Scientist: The target is a SpoOB alpha-helical domain-containing protein from Bacillales, possibly just one domain of it.
Its sequence is: MMIKEYVMKALDVYTRAKHDLSNQLQMITSYLELEEYDKAKDSGAKWMTVIREEQKLFQLPWPNFLEAVIDHKTRSQNYSWRFEVNTSGDCVSDTFITKQFNCWMDFIHHISATGRQLIEIELYDDQDALEVCFILSGGNYTDIQGNDAFDWELSESILTAKFKINR
The starting minibinder, 72 residues long, is: SPKEFIAKLVFAFVKSFIGIVLGPNLSPEEIEKIEEKVYEKIKELISSGEAKNPDELVDKVVEYVIELVEEQ

Structure prediction before any mutation:
Amino acid sequence: MMIKEYVMKALDVYTRAKHDLSNQLQMITSYLELEEYDKAKDSGAKWMTVIREEQKLFQLPWPNFLEAVIDHKTRSQNYSWRFEVNTSGDCVSDTFITKQFNCWMDFIHHISATGRQLIEIELYDDQDALEVCFILSGGNYTDIQGNDAFDWELSESILTAKFKINR
Amino acid sequence: SPKEFIAKLVFAFVKSFIGIVLGPNLSPEEIEKIEEKVYEKIKELISSGEAKNPDELVDKVVEYVIELVEEQ
Repeated sequence: MMIKEYVMKALDVYTRAKHDLSNQLQMITSYLELEEYDKAKDSGAKWMTVIREEQKLFQLPWPNFLEAVIDHKTRSQNYSWRFEVNTSGDCVSDTFITKQFNCWMDFIHHISATGRQLIEIELYDDQDALEVCFILSGGNYTDIQGNDAFDWELSESILTAKFKINR
Repeated sequence: SPKEFIAKLVFAFVKSFIGIVLGPNLSPEEIEKIEEKVYEKIKELISSGEAKNPDELVDKVVEYVIELVEEQ
């Protein structure tokens, strides 16, 4: 059986994510067994939202960007990923957003943390522009300074790199 | 029902990765047919009791998806 490199990378990401799926199902099953139905519903709804936002991301017309996301997820298990997608992605340069994403990932790659960090990508249409936020949390960022590539919001616990793409 | 709730959650996760893995190479119609097979497999595993716990359910569903991907 021959499998293309992209398919192999995506399968690796999927296989490694199965433990998260199993953990979520065990938690929800435990709530159901304890007849804590409101907790089961709340946990399921939160998880469904996480899944739905990822689905929306992978429907964007940015094939190079999406390949970069898969590549980074494959290469590192140090990050959890969350997405908030409120755009169709139309009239946005795939090359440009991919460059910005790789710049962000190169920047945060050098940040050490003792535990798993969370990467959030937020995409929001605002009239004639796409607002993009790259967010890192779960570490200590007291000594981190931004660069000229983004509009930074920095704190000891959260790094936010922002930019707009005019359409 | 609890079983249907669990089936929908597992399917939502797997549907996302089917689209990611196979989307570049298959038409939307071909993807939909694979998704239907996976959903039926999930329901079968849950109703038959073949999957005794969440870990075993996830393992069997992931194994089935890998088989379908390799057939493409």
Where do they meet?

Colleague: On a helical target surface that mixes hydrophobic and polar side chains, facing the binder's first and third helices. However believable, the structures and binding effects here are all computed, not measured.

Scientist: Binder V69, in helix 3, touches target L11, while E71 has no steady contact. Does V69F/E71Y strengthen or weaken the complex?

Colleague: It's predicted to weaken it. No reliable pose emerges, so neither new aromatic can be singled out.

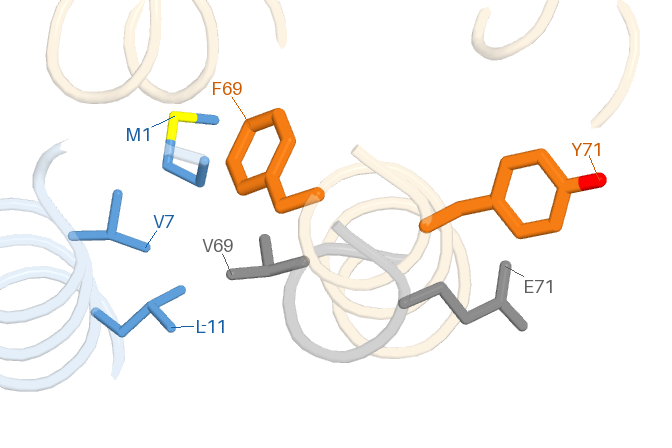
V69F/E71Y near target V7 and L11, with old side chains gray, new ones orange and target residues blue. In every panel, a dashed line is a polar contact in that particular model; a bond that most other predictions lack is treated as absent in the text.

Scientist: Binder V65, also in helix 3, makes no consistent target contact. Is V65I worth it?

Colleague: Probably not; binding is predicted to fall. The pose is uncertain, and contacts don't explain the loss.

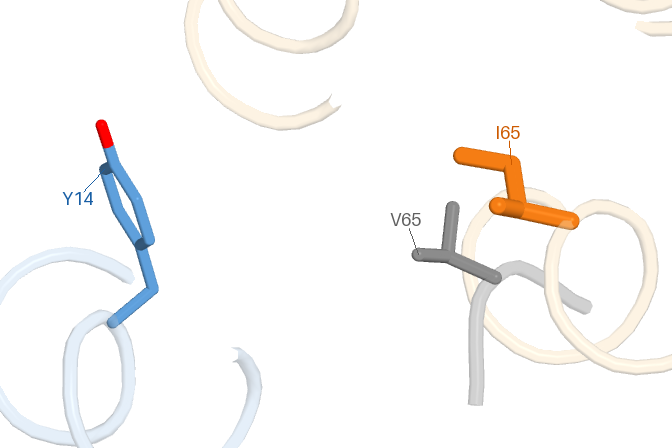
V65I beside target Y14.

Scientist: In binder helix 1, S16 meets target Q55, while I20 touches target F58 and hydrogen-bonds through its backbone to target Y6. How would you categorise S16V/I20L?

Colleague: Affinity-reducing, as modelled. Both side chains keep their partners, but the Y6 bond disappears, as does binder L9's contact with target I28. Either change might shift the helix.

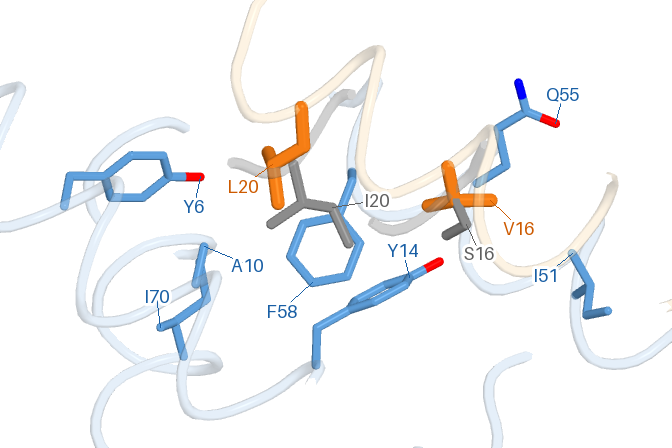
S16V/I20L among target Y6, Q55 and F58.

Scientist: Next to I20, binder V21 rests against target V7, A10 and L11. Does I20E/V21M leave binding unchanged?

Colleague: No, predicted binding goes down, with no dependable pose. A charge may be unwelcome among those hydrophobic residues, though methionine could contribute.

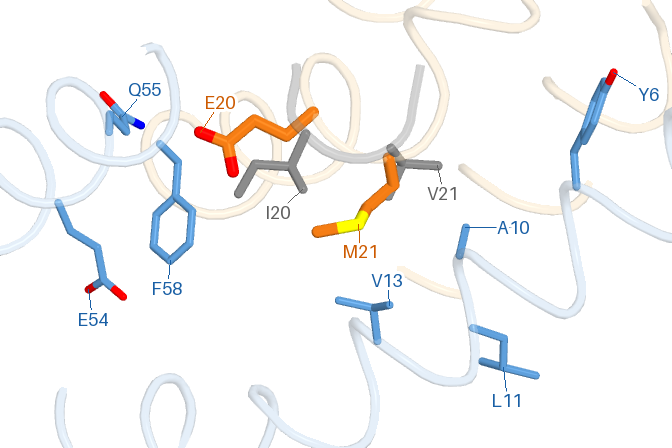
I20E/V21M near target Y6, A10, L11 and F58.

Scientist: Binder F17 in helix 1 touches target Y14, and P54 in helix 3 touches target L25 and Q26. Does F17L/P54L strengthen or weaken the complex?

Colleague: Weakens it, in the prediction, and the placement is unclear. Losing either aromatic packing or proline's rigidity might be responsible.

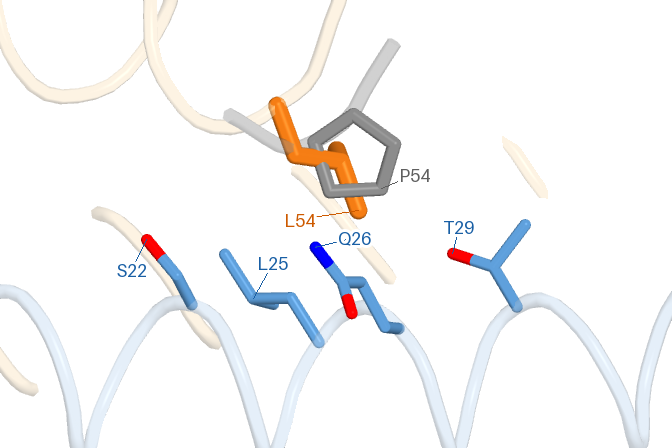
P54L beside target L25 and Q26.

Scientist: Binder L9, in helix 1, nestles among target I28, G44, W47 and M48. Is L9A worth making?

Colleague: Probably not; binding is predicted to fall sharply. There's no trustworthy pose, but alanine's lone methyl probably leaves a hollow where leucine fits.

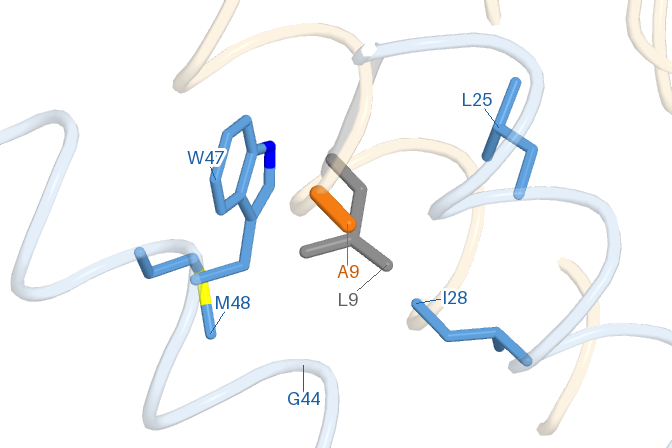
L9A among target I28, G44, W47 and M48.

Scientist: In that helix, binder F13 lies against target Y14, L21 and W47, and I20 against target F58. Which category fits F13R/I20E?

Colleague: Affinity-reducing, by prediction. The arrangement is unresolved, though burying two charges at hydrophobic contacts is plausibly costly. The starting sequence remains the working design.

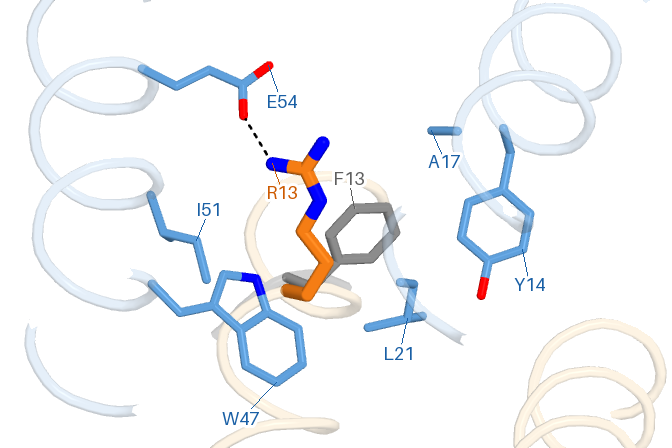
F13R near target Y14, L21 and W47.

Scientist: Take F13 again, with binder P24, which touches target Y6 from the end of helix 1. Does F13Y/P24Y leave binding unchanged?

Colleague: No, predicted binding goes up, and both changes enter the working design. Y13 still contacts target L21 and W47, and hydrogen-bonds to the backbone of target Y14. Y24 reaches target Y6, P63 and E67, hydrogen-bonding to P63's backbone. Either tyrosine could help by combining ring packing with a polar bond.

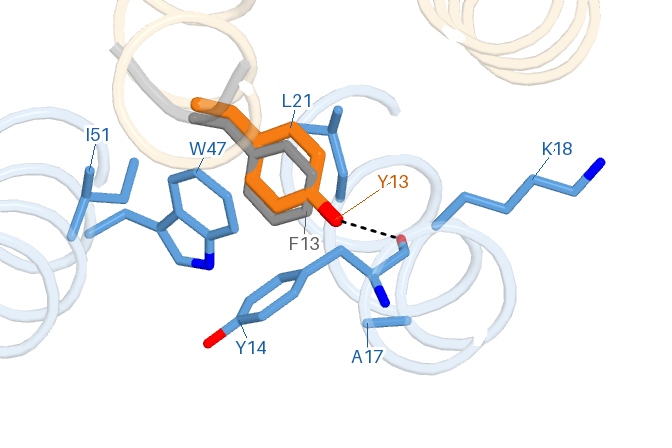
F13Y among target Y14, L21 and W47.

Scientist: Binder I20 now touches target Y14, E54 and F58, keeping its bond to Y6. Does I20E alone strengthen or weaken the complex?

Colleague: It's predicted to weaken it greatly. No pose is convincing, but glutamate likely sacrifices hydrophobic packing while bringing negative charge near target E54.

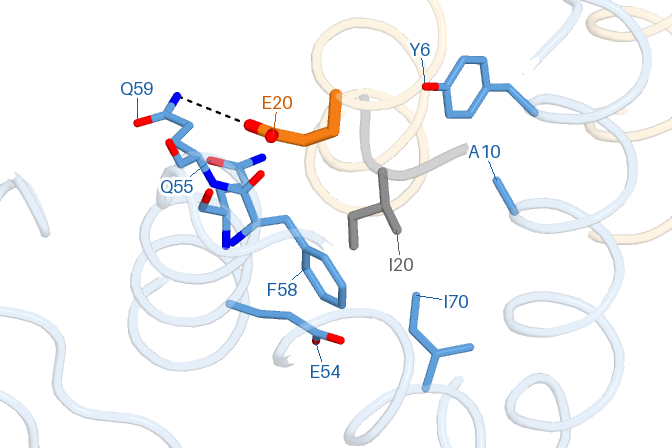
I20E near target Y6, E54 and F58.

Scientist: Binder A12, in helix 1, touches target M48. With I20 in that same pocket, is A12Q/I20T worth it?

Colleague: Probably not; a steep fall in binding is predicted, and the geometry is uncertain. Glutamine might crowd M48, or threonine might be too small and polar for the pocket.

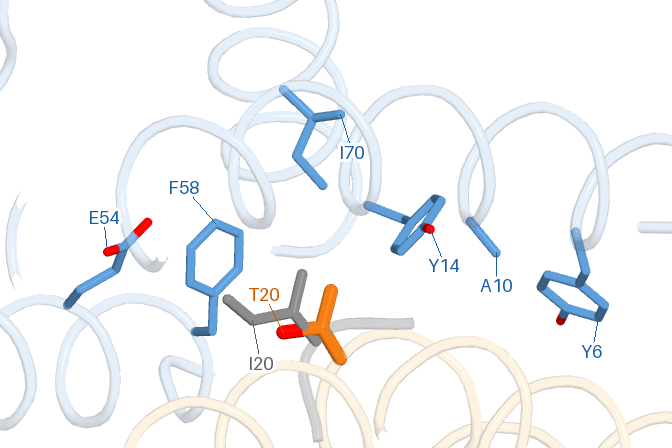
I20T among target Y6, Y14 and F58.

Scientist: Binder Y24 contacts target Y6, P63 and E67, while S47 in helix 2 has no steady target partner. How would you categorise Y24R/S47F?

Colleague: Affinity-enhancing, as modelled, so both are carried forward. R24 gives up the backbone hydrogen bond, keeps touching Y6 and P63, and forms a salt bridge with E67. That charge pairing is a plausible reason, since F47 makes no consistent target contact, but this round doesn't separate them.

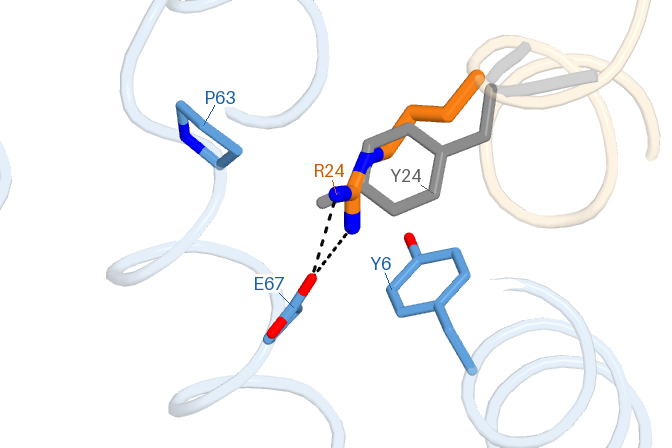
Y24R beside target Y6, P63 and E67.

Scientist: Binder D59, in helix 3, forms a salt bridge with target K18, and I20 still sits against target Y14, E54 and F58. Does I20M/D59Y leave binding unchanged?

Colleague: No, computed binding goes far down, without a credible pose. Tyrosine removes the charge that pairs with K18, and methionine may fit the pocket poorly; either could matter.

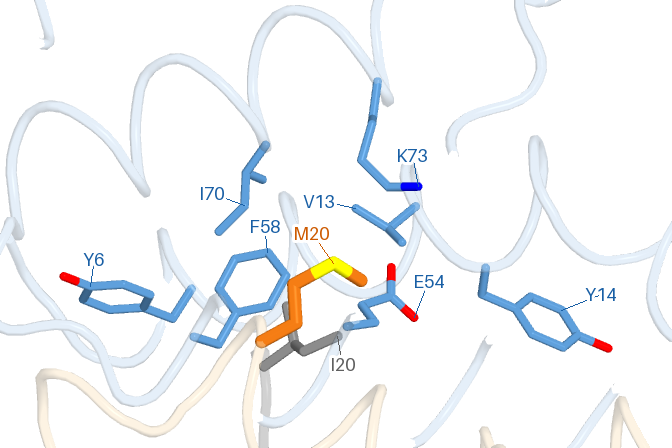
I20M near target Y14, E54 and F58.

Scientist: Binder I6, early in helix 1, touches target L25 and L32. Does I6M strengthen or weaken the complex?

Colleague: Weakens it, the prediction says. Methionine keeps both partners. Elsewhere, binder D55 gains a hydrogen bond to target S22, and binder V62 loses target K18. These contacts offer no clear explanation.

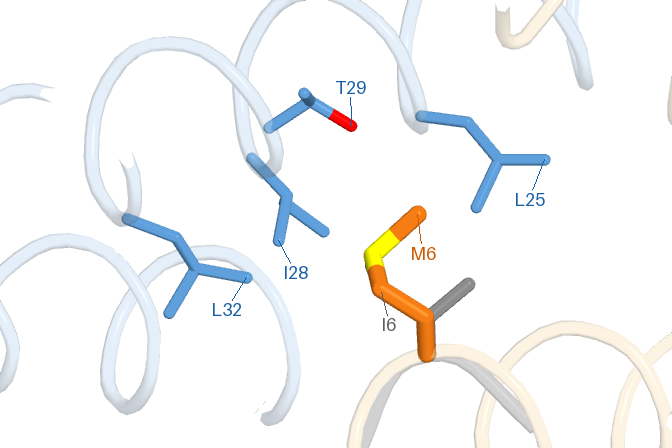
I6M beside target L25 and L32.

Scientist: Binder S16 now only grazes target I51 and Q55. Is S16L worth it?

Colleague: Probably, yes. A gain in binding is predicted, and it joins the working design. Leucine presses against target I51, E54 and Q55, probably filling space that serine leaves open; the earlier valine reaches only Q55. Nearby contacts shift too: binder L9 gains a backbone hydrogen bond to target W47, while binder I20 and R24 lose target E54 and P63, respectively.

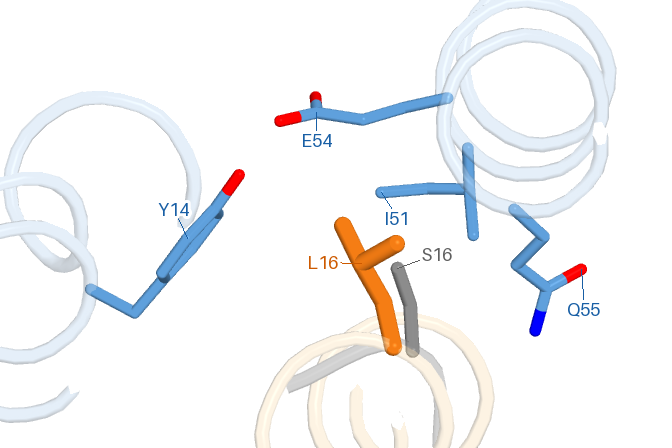
S16L among target I51, E54 and Q55.

Scientist: In this working design, I20 touches target Y14 and F58 and bonds to Y6, while V21 touches target A10. Which category fits I20E/V21M here?

Colleague: Strongly affinity-reducing, by prediction. E20 keeps F58 but loses Y14 and the Y6 bond, and sits close to target E54, suggesting repulsion. M21 still meets A10, while binder Y13 loses its hydrogen bond.

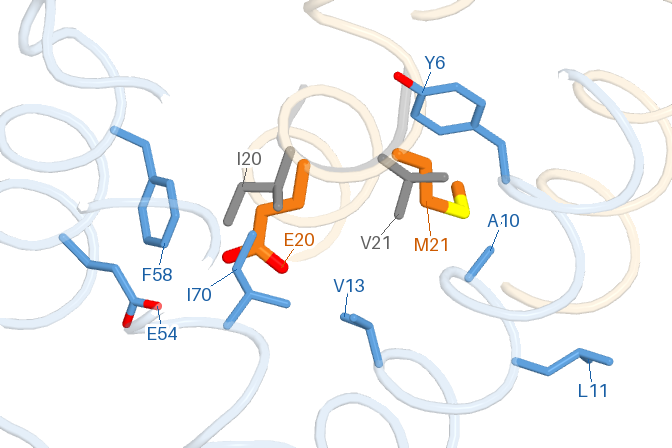
I20E/V21M near target A10, E54 and F58.

Scientist: Binder V21 touches target A10, and V62 in helix 3 touches target T15 and K18. Does V21M/V62M leave binding unchanged?

Colleague: No, predicted binding drops a long way. M21 reaches target V7, A10 and L11, but M62 merely brushes target Y14, and binder L9 loses target L25 and its bond to W47. The longer side chains may disturb how both helices sit.

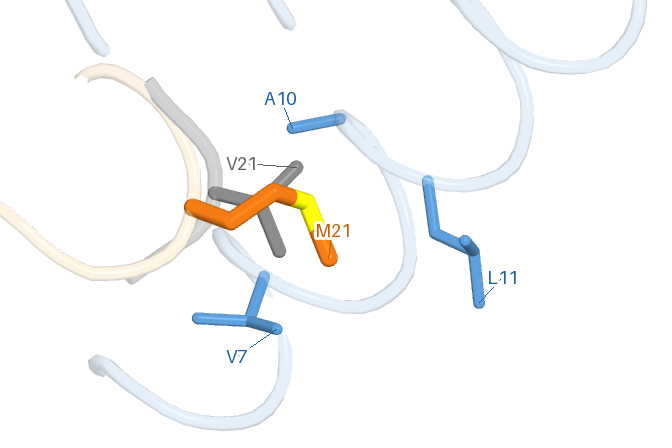
V21M among target V7, A10 and L11.

Scientist: Which design comes out best overall?

Colleague: The one carrying F13Y/S16L/P24R/S47F. It's predicted to bind far better than the start, with a confidently modelled interface.
Its sequence is: SPKEFIAKLVFAYVKLFIGIVLGRNLSPEEIEKIEEKVYEKIKELIFSGEAKNPDELVDKVVEYVIELVEEQ

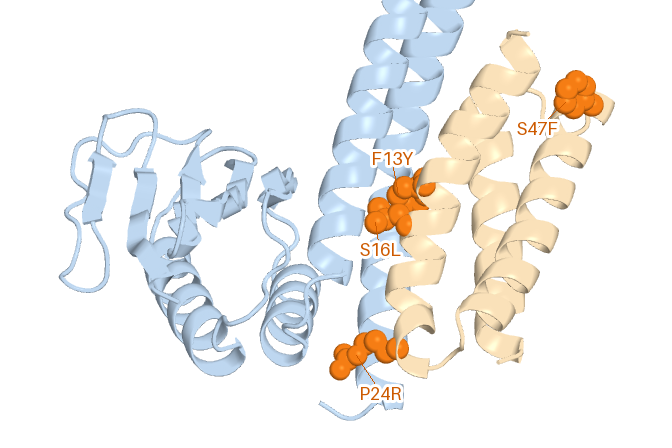
The whole final complex, with the target pale blue, the binder pale orange and side chains that differ from the start as orange spheres.

Scientist: So what does this target want from a binder?

Colleague: The predictions favor a closely fitted hydrophobic face on helix 1, with a few well-placed polar groups. The clearest cases are leucine at 9 against target W47 and M48, leucine at 16 reaching target I51, and isoleucine at 20 against target Y14 and F58. They also favor tyrosine at 13, bonding to the target backbone, and arginine at 24, pairing with target E67, though each arrives alongside another change.

On helix 3, the favored design keeps P54, V58, V62 and V69 for compact packing, and D59 opposite target K18.

The changes to avoid are shrinking L9 to alanine and putting negative charge at 20. Every other replacement of I20 also fares worse, though always in a pair. Extra length alone isn't favored either: methionine at 6 lowers predicted binding, as does every combination containing methionine at 21 or 62.